The target was an ANR family transcriptional regulator from Erwiniaceae.

Target sequence: MPMNPARGRLMNQYAAYALGAVKAERELRYSDAAVLWFKAMHAPCCSKNSDWAEKRNEFCAAAVKRTQGRKNARQRV

Starting nanobody (VHH) binder, numbered sequentially along the chain: QLQLVESGGGLVQAGGSMRLSCAASRNLDEYSMGWHRQAPGKQRELVAKISDFGEHAADSVKGRFTISRDNTKNTVYLQMNSLKVEDTAVYYCAARRFGSSYDYWGQGTQVTVSS

In silico complex, binder last:
Amino acid sequence: MPMNPARGRLMNQYAAYALGAVKAERELRYSDAAVLWFKAMHAPCCSKNSDWAEKRNEFCAAAVKRTQGRKNARQRV
Amino acid sequence: QLQLVESGGGLVQAGGSMRLSCAASRNLDEYSMGWHRQAPGKQRELVAKISDFGEHAADSVKGRFTISRDNTKNTVYLQMNSLKVEDTAVYYCAARRFGSSYDYWGQGTQVTVSS
Repeated sequence: MPMNPARGRLMNQYAAYALGAVKAERELRYSDAAVLWFKAMHAPCCSKNSDWAEKRNEFCAAAVKRTQGRKNARQRV
Repeated sequence: QLQLVESGGGLVQAGGSMRLSCAASRNLDEYSMGWHRQAPGKQRELVAKISDFGEHAADSVKGRFTISRDNTKNTVYLQMNSLKVEDTAVYYCAARRFGSSYDYWGQGTQVTVSS
């Protein structure tokens, strides 16, 4: 049956994960973003994109830890 | 602690093939596993990486090198085809658990490609 070119492009795993990760970062959901960047860095893509996703994964994972440390150590809620 | 042991390196003629193995001391769920290489006088570079979510190969080796994993043996492989002299390097197996900033490294195995 006829193939929809848009359907084929919707199966680009790197783009799907990275767009989701960017949205999560903008919403300050760093744990969600870290998971999505982890998936993106293991998807088929050029080396620049994979390296970028890995760096964002590291940033988001560190952001989760910094937020957890501050909540536990300094702030009264 | 995760221990990584590489094997399979050696001498090979240009155009040839070789498979590297990396045996891990424990289950590799939640790990990003990878191969890096370092030629004399150059910086270490990523060759390929694999996790439960897929695999990626560096642009310089795409179409020639394939990373794979056998979870029942806790082993990661690098199949290297169409080898070139510029592929000559020490190849290192590396691992990082999701959410961790710590990398585990093997001792390295020499791959030498002769013309």

All structures and changes in binding were predicted by computation, and none was checked by measurement.

In trial 1, S32G in CDR1 was predicted to make the nanobody a tighter binder than the starting design. The serine had rested against target F38 and hydrogen-bonded to target H42, whereas glycine only grazed F38. Elsewhere, binder R96 gained packing against F38, H56 a hydrogen bond to the target's A43 backbone, and K62 one to target S47, while binder D59 lost much of its contact with S47. Removing the side chain may have let its neighbours settle more favourably. This variant became the current lead.

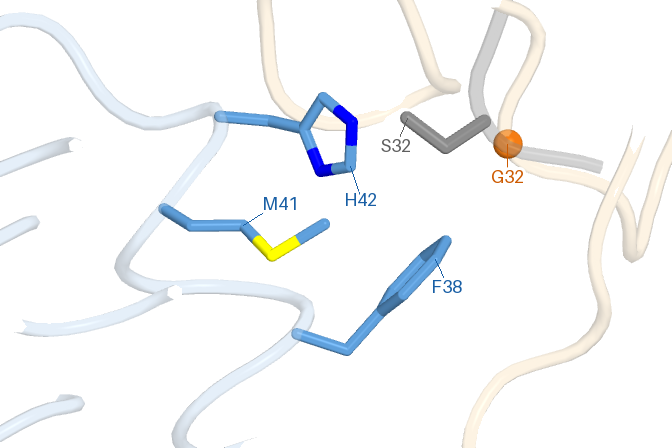
S32G beside target F38, M41 and H42, with the old side chain in gray, the new residue in orange and target residues in blue. Dashes in these pictures mark polar contacts in a single prediction; the text follows the consensus of the predictions, so the two can differ.

Trial 2, I50L in CDR2, gave lower predicted affinity than the current lead. Both isomers only brushed target H42, so direct contact explained little. Binder H56 lost its contacts with target H42 and A43, and K62 its bond to target S47, although D59 recovered its hold on S47. The different branching may have shifted the loop, and I50 was kept.

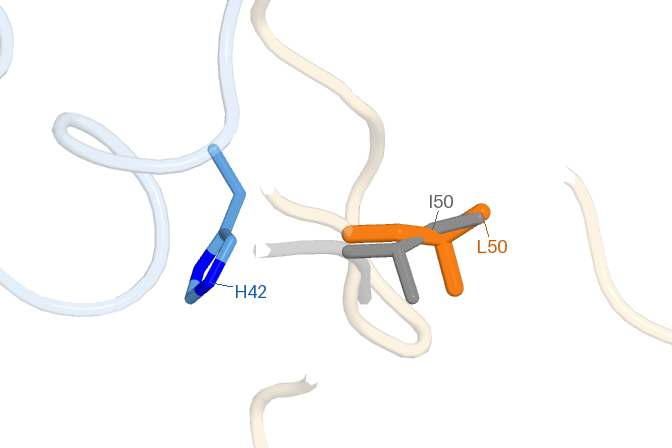
I50L beside target H42.

Trial 3 introduced F53P in CDR2, and the variant was predicted to bind much more weakly than the current lead. The phenylalanine had lain against target F38 and K39; with proline, the complex could not be modelled reliably. Proline both removes the aromatic surface and restricts the backbone, and either could have been responsible.

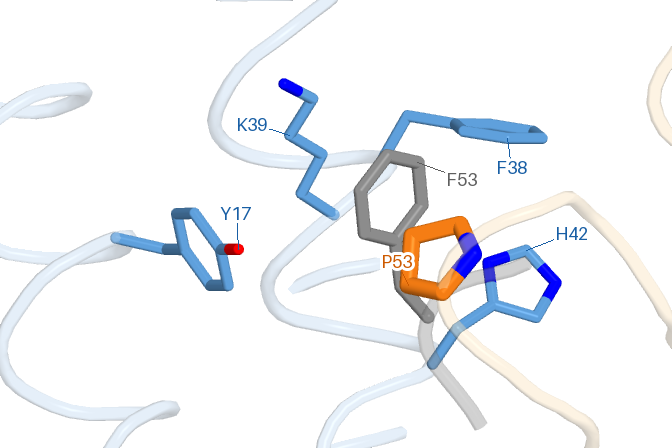
F53P with target Y17, F38, K39 and H42.

In trial 4, predicted binding by the E55R variant resembled that of the current lead. This CDR2 glutamate had made a backbone-to-backbone hydrogen bond with target H42, while arginine made only slight contact there. Since reversing the charge mattered so little, the side chain probably contributed little. The substitution was not carried forward.

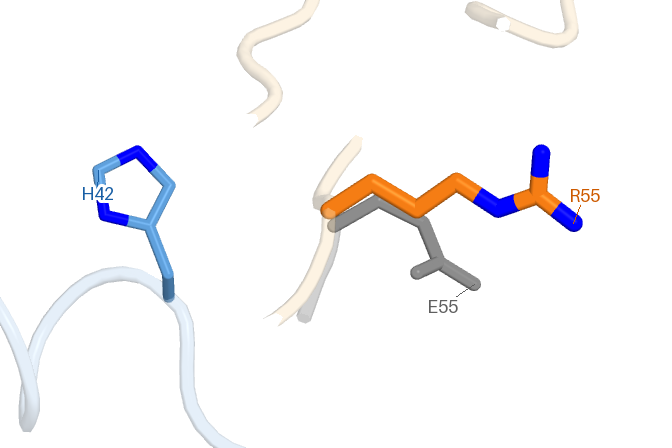
E55R next to target H42.

Trial 5 set G99L in CDR3 against the current lead, and the variant was predicted to bind more tightly. Glycine had skimmed target A34 and A61, and leucine extended this light contact to S31 and K65. It may have covered some of the nonpolar surface offered by the helical alanines, or made the loop less flexible. The current lead now carried S32G and G99L.

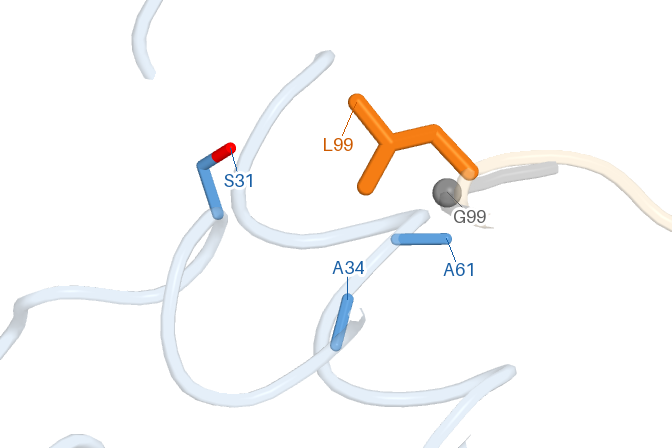
G99L with target S31, A34 and A61.

In trial 6, S51R in CDR2 was predicted to make the nanobody a far looser binder than the current lead. Serine had fitted against target F38 and H42 and hydrogen-bonded to the histidine. The arginine variant had no dependable placement on the target, suggesting too little room for a long, charged side chain beside those rings.

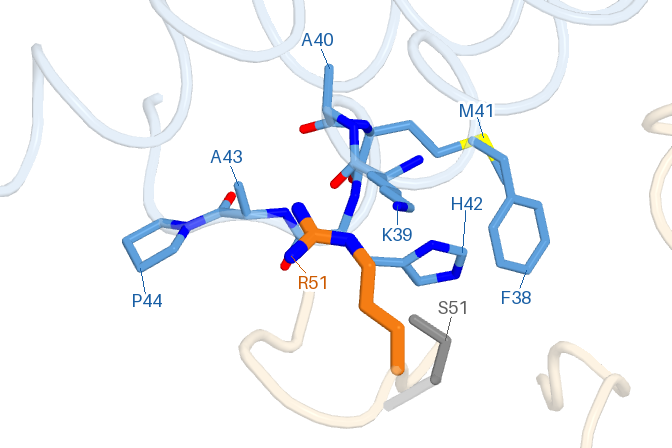
S51R laid onto the earlier design's pose, with target residues F38 through P44.

Trial 7, H56Y in CDR2, gave much lower computed affinity than the current lead. Histidine had contacted target H42, C45 and S50 and hydrogen-bonded to the A43 backbone. Tyrosine instead lay against F38 and H42, with the binder docked differently. The larger ring probably could not reproduce the histidine's fit and bonding geometry.

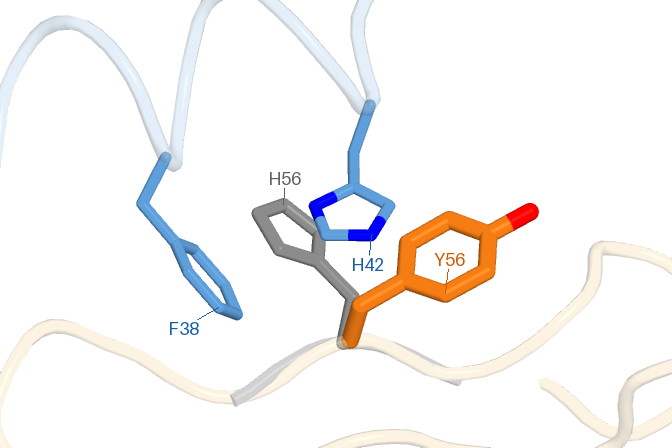
H56Y with target F38 and H42, the old binder laid onto the new pose.

Trial 8 introduced R97Y in CDR3, and this variant was expected to bind far more weakly than the current lead. Arginine had only grazed target F38, and tyrosine made no consistent contact with the target. Neighbouring binder R96 even gained a salt bridge to target E54, so the contacts did not explain a loss this large.

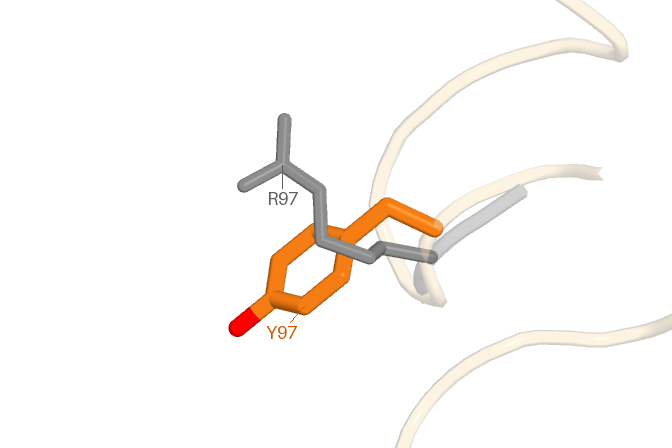
R97Y, with no target residue close enough to be drawn.

In trial 9, predicted binding by the L99V variant trailed far behind that of the current lead. The CDR3 leucine had reached lightly across target S31, A34, A61 and K65, whereas valine pressed against A34 alone. Since glycine had also fared worse than leucine, reach seemed to matter as well as hydrophobicity. Valine's branching close to the backbone may also have constrained the loop.

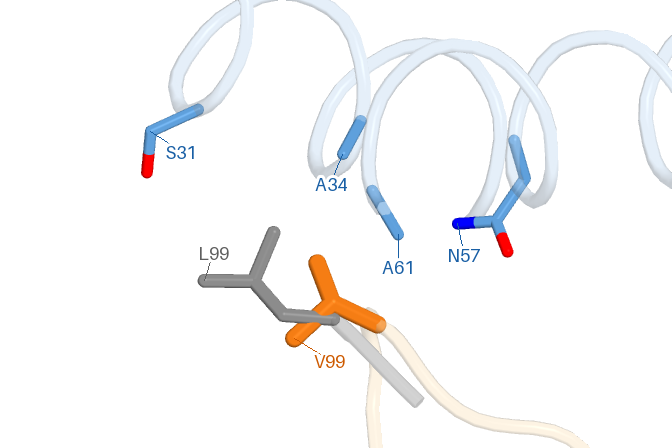
L99V with target S31, A34, N57 and A61.

Trial 10 compared S51N with the current lead, and the variant was the weaker binder in the prediction. Serine had touched target F38 and H42, bonding to the latter. Asparagine kept the F38 contact but hydrogen-bonded to target N57, in a different binding arrangement. Even this modest polar enlargement appeared to fit the original site poorly.

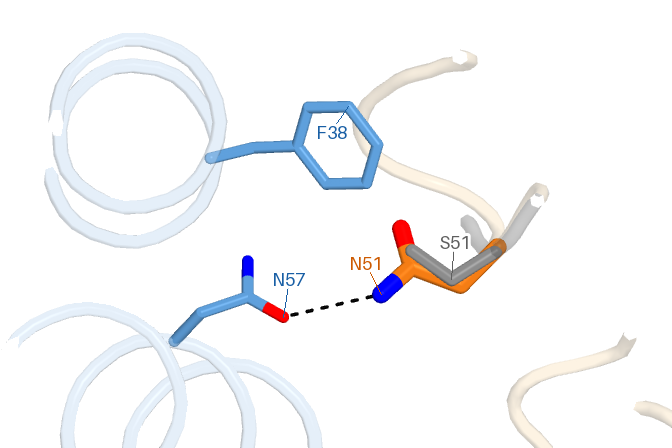
S51N with target F38 and N57, the old binder laid onto the new pose.

In trial 11, K49H in CDR2 was predicted to make binding much looser than in the current lead. Lysine had lain along target H42, hydrogen-bonded to S50 and formed a salt bridge with E54. No trustworthy complex emerged for the variant. Histidine is shorter and mostly uncharged at neutral pH, so it probably lacked both the reach and the charge to pair with E54.

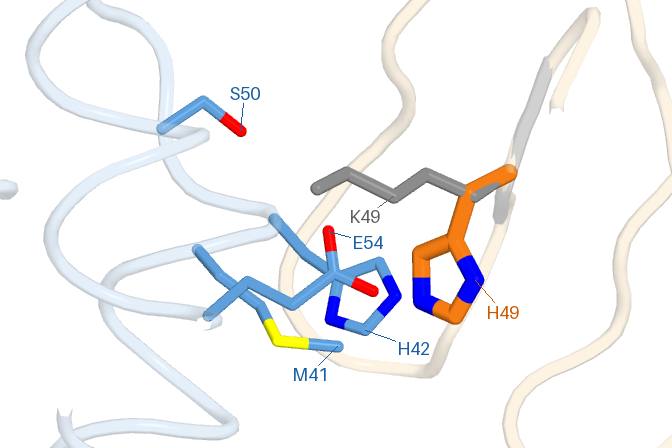
K49H laid onto the earlier design's pose, with target M41, H42, S50 and E54.

Trial 12, H56F, gave far lower predicted affinity than the current lead. The histidine's contacts with target C45, S50 and the A43 backbone disappeared, and phenylalanine met F38 and H42 in an altered pose. Tyrosine had behaved the same way, so its hydroxyl was unlikely to have been the problem. The position seemed to need histidine's smaller, polar ring.

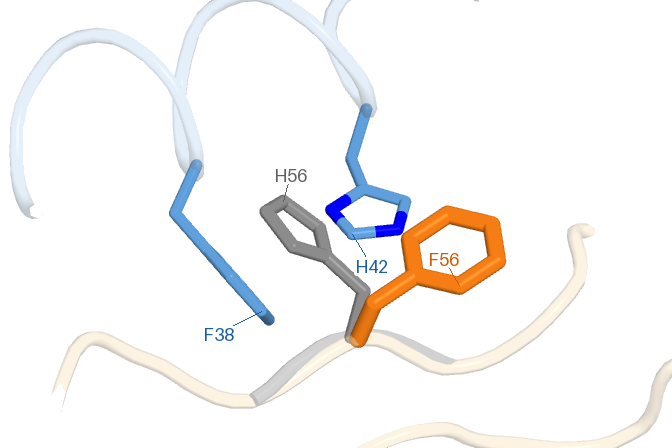
H56F with target F38 and H42, the old binder laid onto the new pose.

Trial 13 introduced R96W in CDR3, and the variant was computed to bind much more weakly than the current lead. Arginine had packed against target F38 and M41 while hydrogen-bonding to N57. With tryptophan, the binder's placement was uncertain. A broad, rigid ring was presumably a poor replacement for a flexible chain that could pass along nonpolar residues and end at a polar partner.

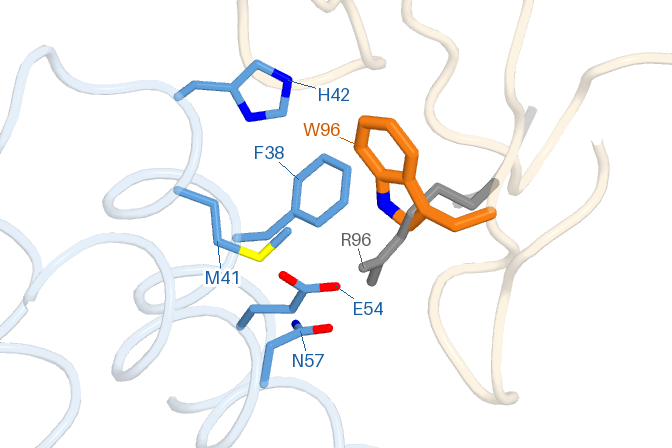
R96W with target F38, M41, H42, E54 and N57.

In trial 14, predicted binding by the K49R variant surpassed that of the current lead. Arginine preserved the lysine's contact with target H42, hydrogen bond to S50 and salt bridge with E54. It added packing against M41 and hydrogen bonds to the backbones of M41 and S50. Its guanidinium group probably helped by retaining the positive charge, which histidine had largely lacked, while offering more hydrogen-bond donors.

Nearby, binder H56 gained a bond to the target's C45 backbone, and binder S51 lost its bond to H42. Binder D59 gained contact with target C46 and exchanged a bond to the S47 side chain for one to its backbone. K49R joined S32G and G99L in the current lead.

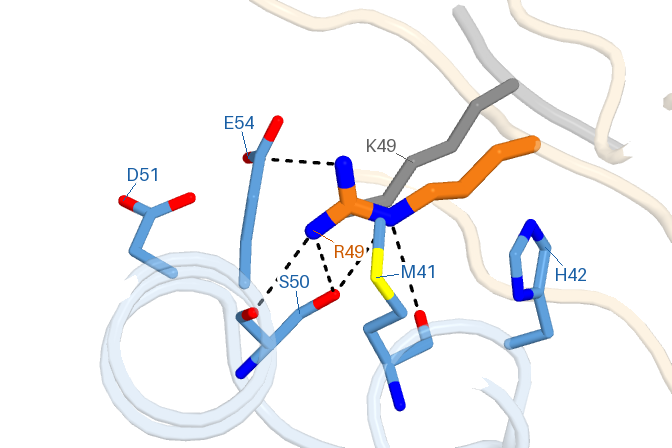
K49R with target M41, H42, S50, D51 and E54.

Trial 15 set S51V against the current lead, and the variant was predicted to bind far more weakly. Serine had sat against target F38 and H42, while the valine variant could not be positioned reliably. In this lead the serine no longer hydrogen-bonded to H42, so losing that bond was an unlikely cause. Together with the arginine and asparagine results, this suggested a tight limit on size.

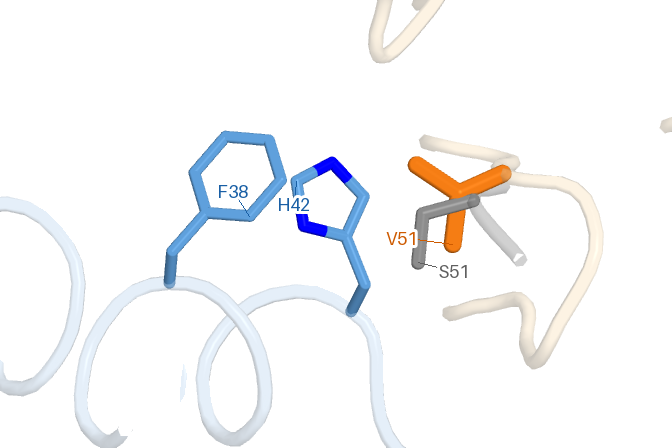
S51V beside target F38 and H42.

In trial 16, G32S, a return to the starting residue, was predicted to make the nanobody a much looser binder than the current lead. Glycine had only brushed target F38 and H42; serine again packed against F38 and bonded to H42. Binder S51 regained its bond to H42, and binder F98 gained contact with target A34. However, the bonds from H56 to the target's C45 backbone and from the F98 backbone to target N57 were lost. As in trial 1, the serine's local contacts appeared to come at the expense of the wider fit, and G32 was kept.

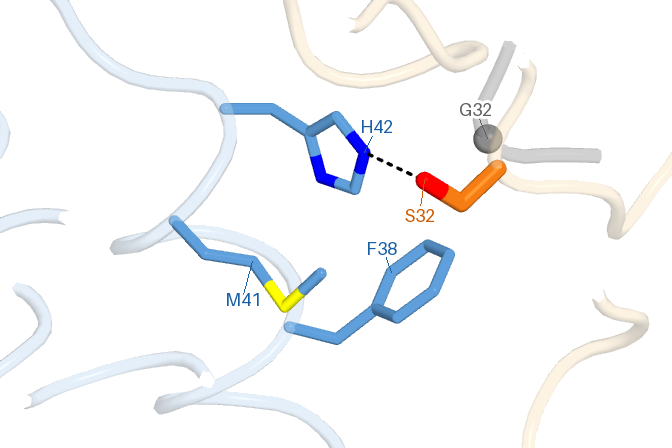
G32S with target F38, M41 and H42.

The best design overall was the trial 14 variant, carrying S32G, K49R and G99L. It was predicted to bind far better than the starting design, and its interface was modelled with confidence.

Final sequence: QLQLVESGGGLVQAGGSMRLSCAASRNLDEYGMGWHRQAPGKQRELVARISDFGEHAADSVKGRFTISRDNTKNTVYLQMNSLKVEDTAVYYCAARRFLSSYDYWGQGTQVTVSS

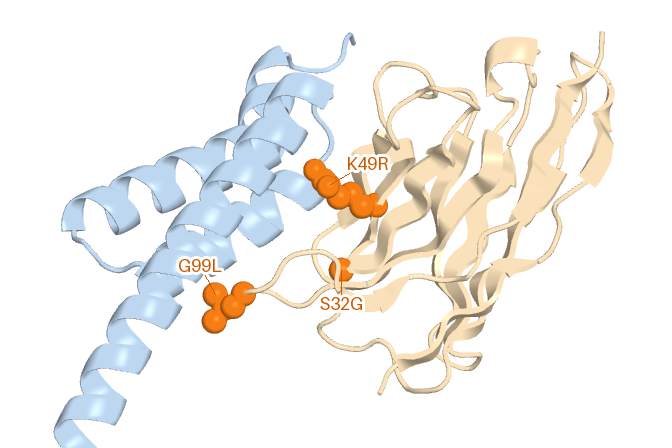
The whole final complex, with the target in pale blue, the binder in pale orange and the side chains that differ from the start as orange spheres.

The predictions favoured a binder that gathered CDR2 and CDR3 around the target's helical F38, M41 and H42. In CDR2, position 49 did best with a long, positive side chain reaching target S50 and E54, arginine ahead of lysine. Position 51 suited a small serine, 53 an aromatic ring against target F38 and K39, and 56 a histidine beside target C45. In CDR3, the preferences were a flexible arginine at 96, spanning target F38, M41 and N57, and a leucine at 99, which in the final model packed against target A61 and bonded through its backbone to K65. In CDR1, glycine was favoured over serine at 32. Binder F98 against target V35 and F38, and framework D59 and K62 along target C45 to S47, also carried the interface, but were never varied.

The predictions argued against enlarging binder position 51, placing proline at 53, shortening 49 or 99, and putting bulkier rings at 56 or 96. Sparse contact did not make a position safe to change: E55R was tolerated, but I50L and especially R97Y weakened predicted binding.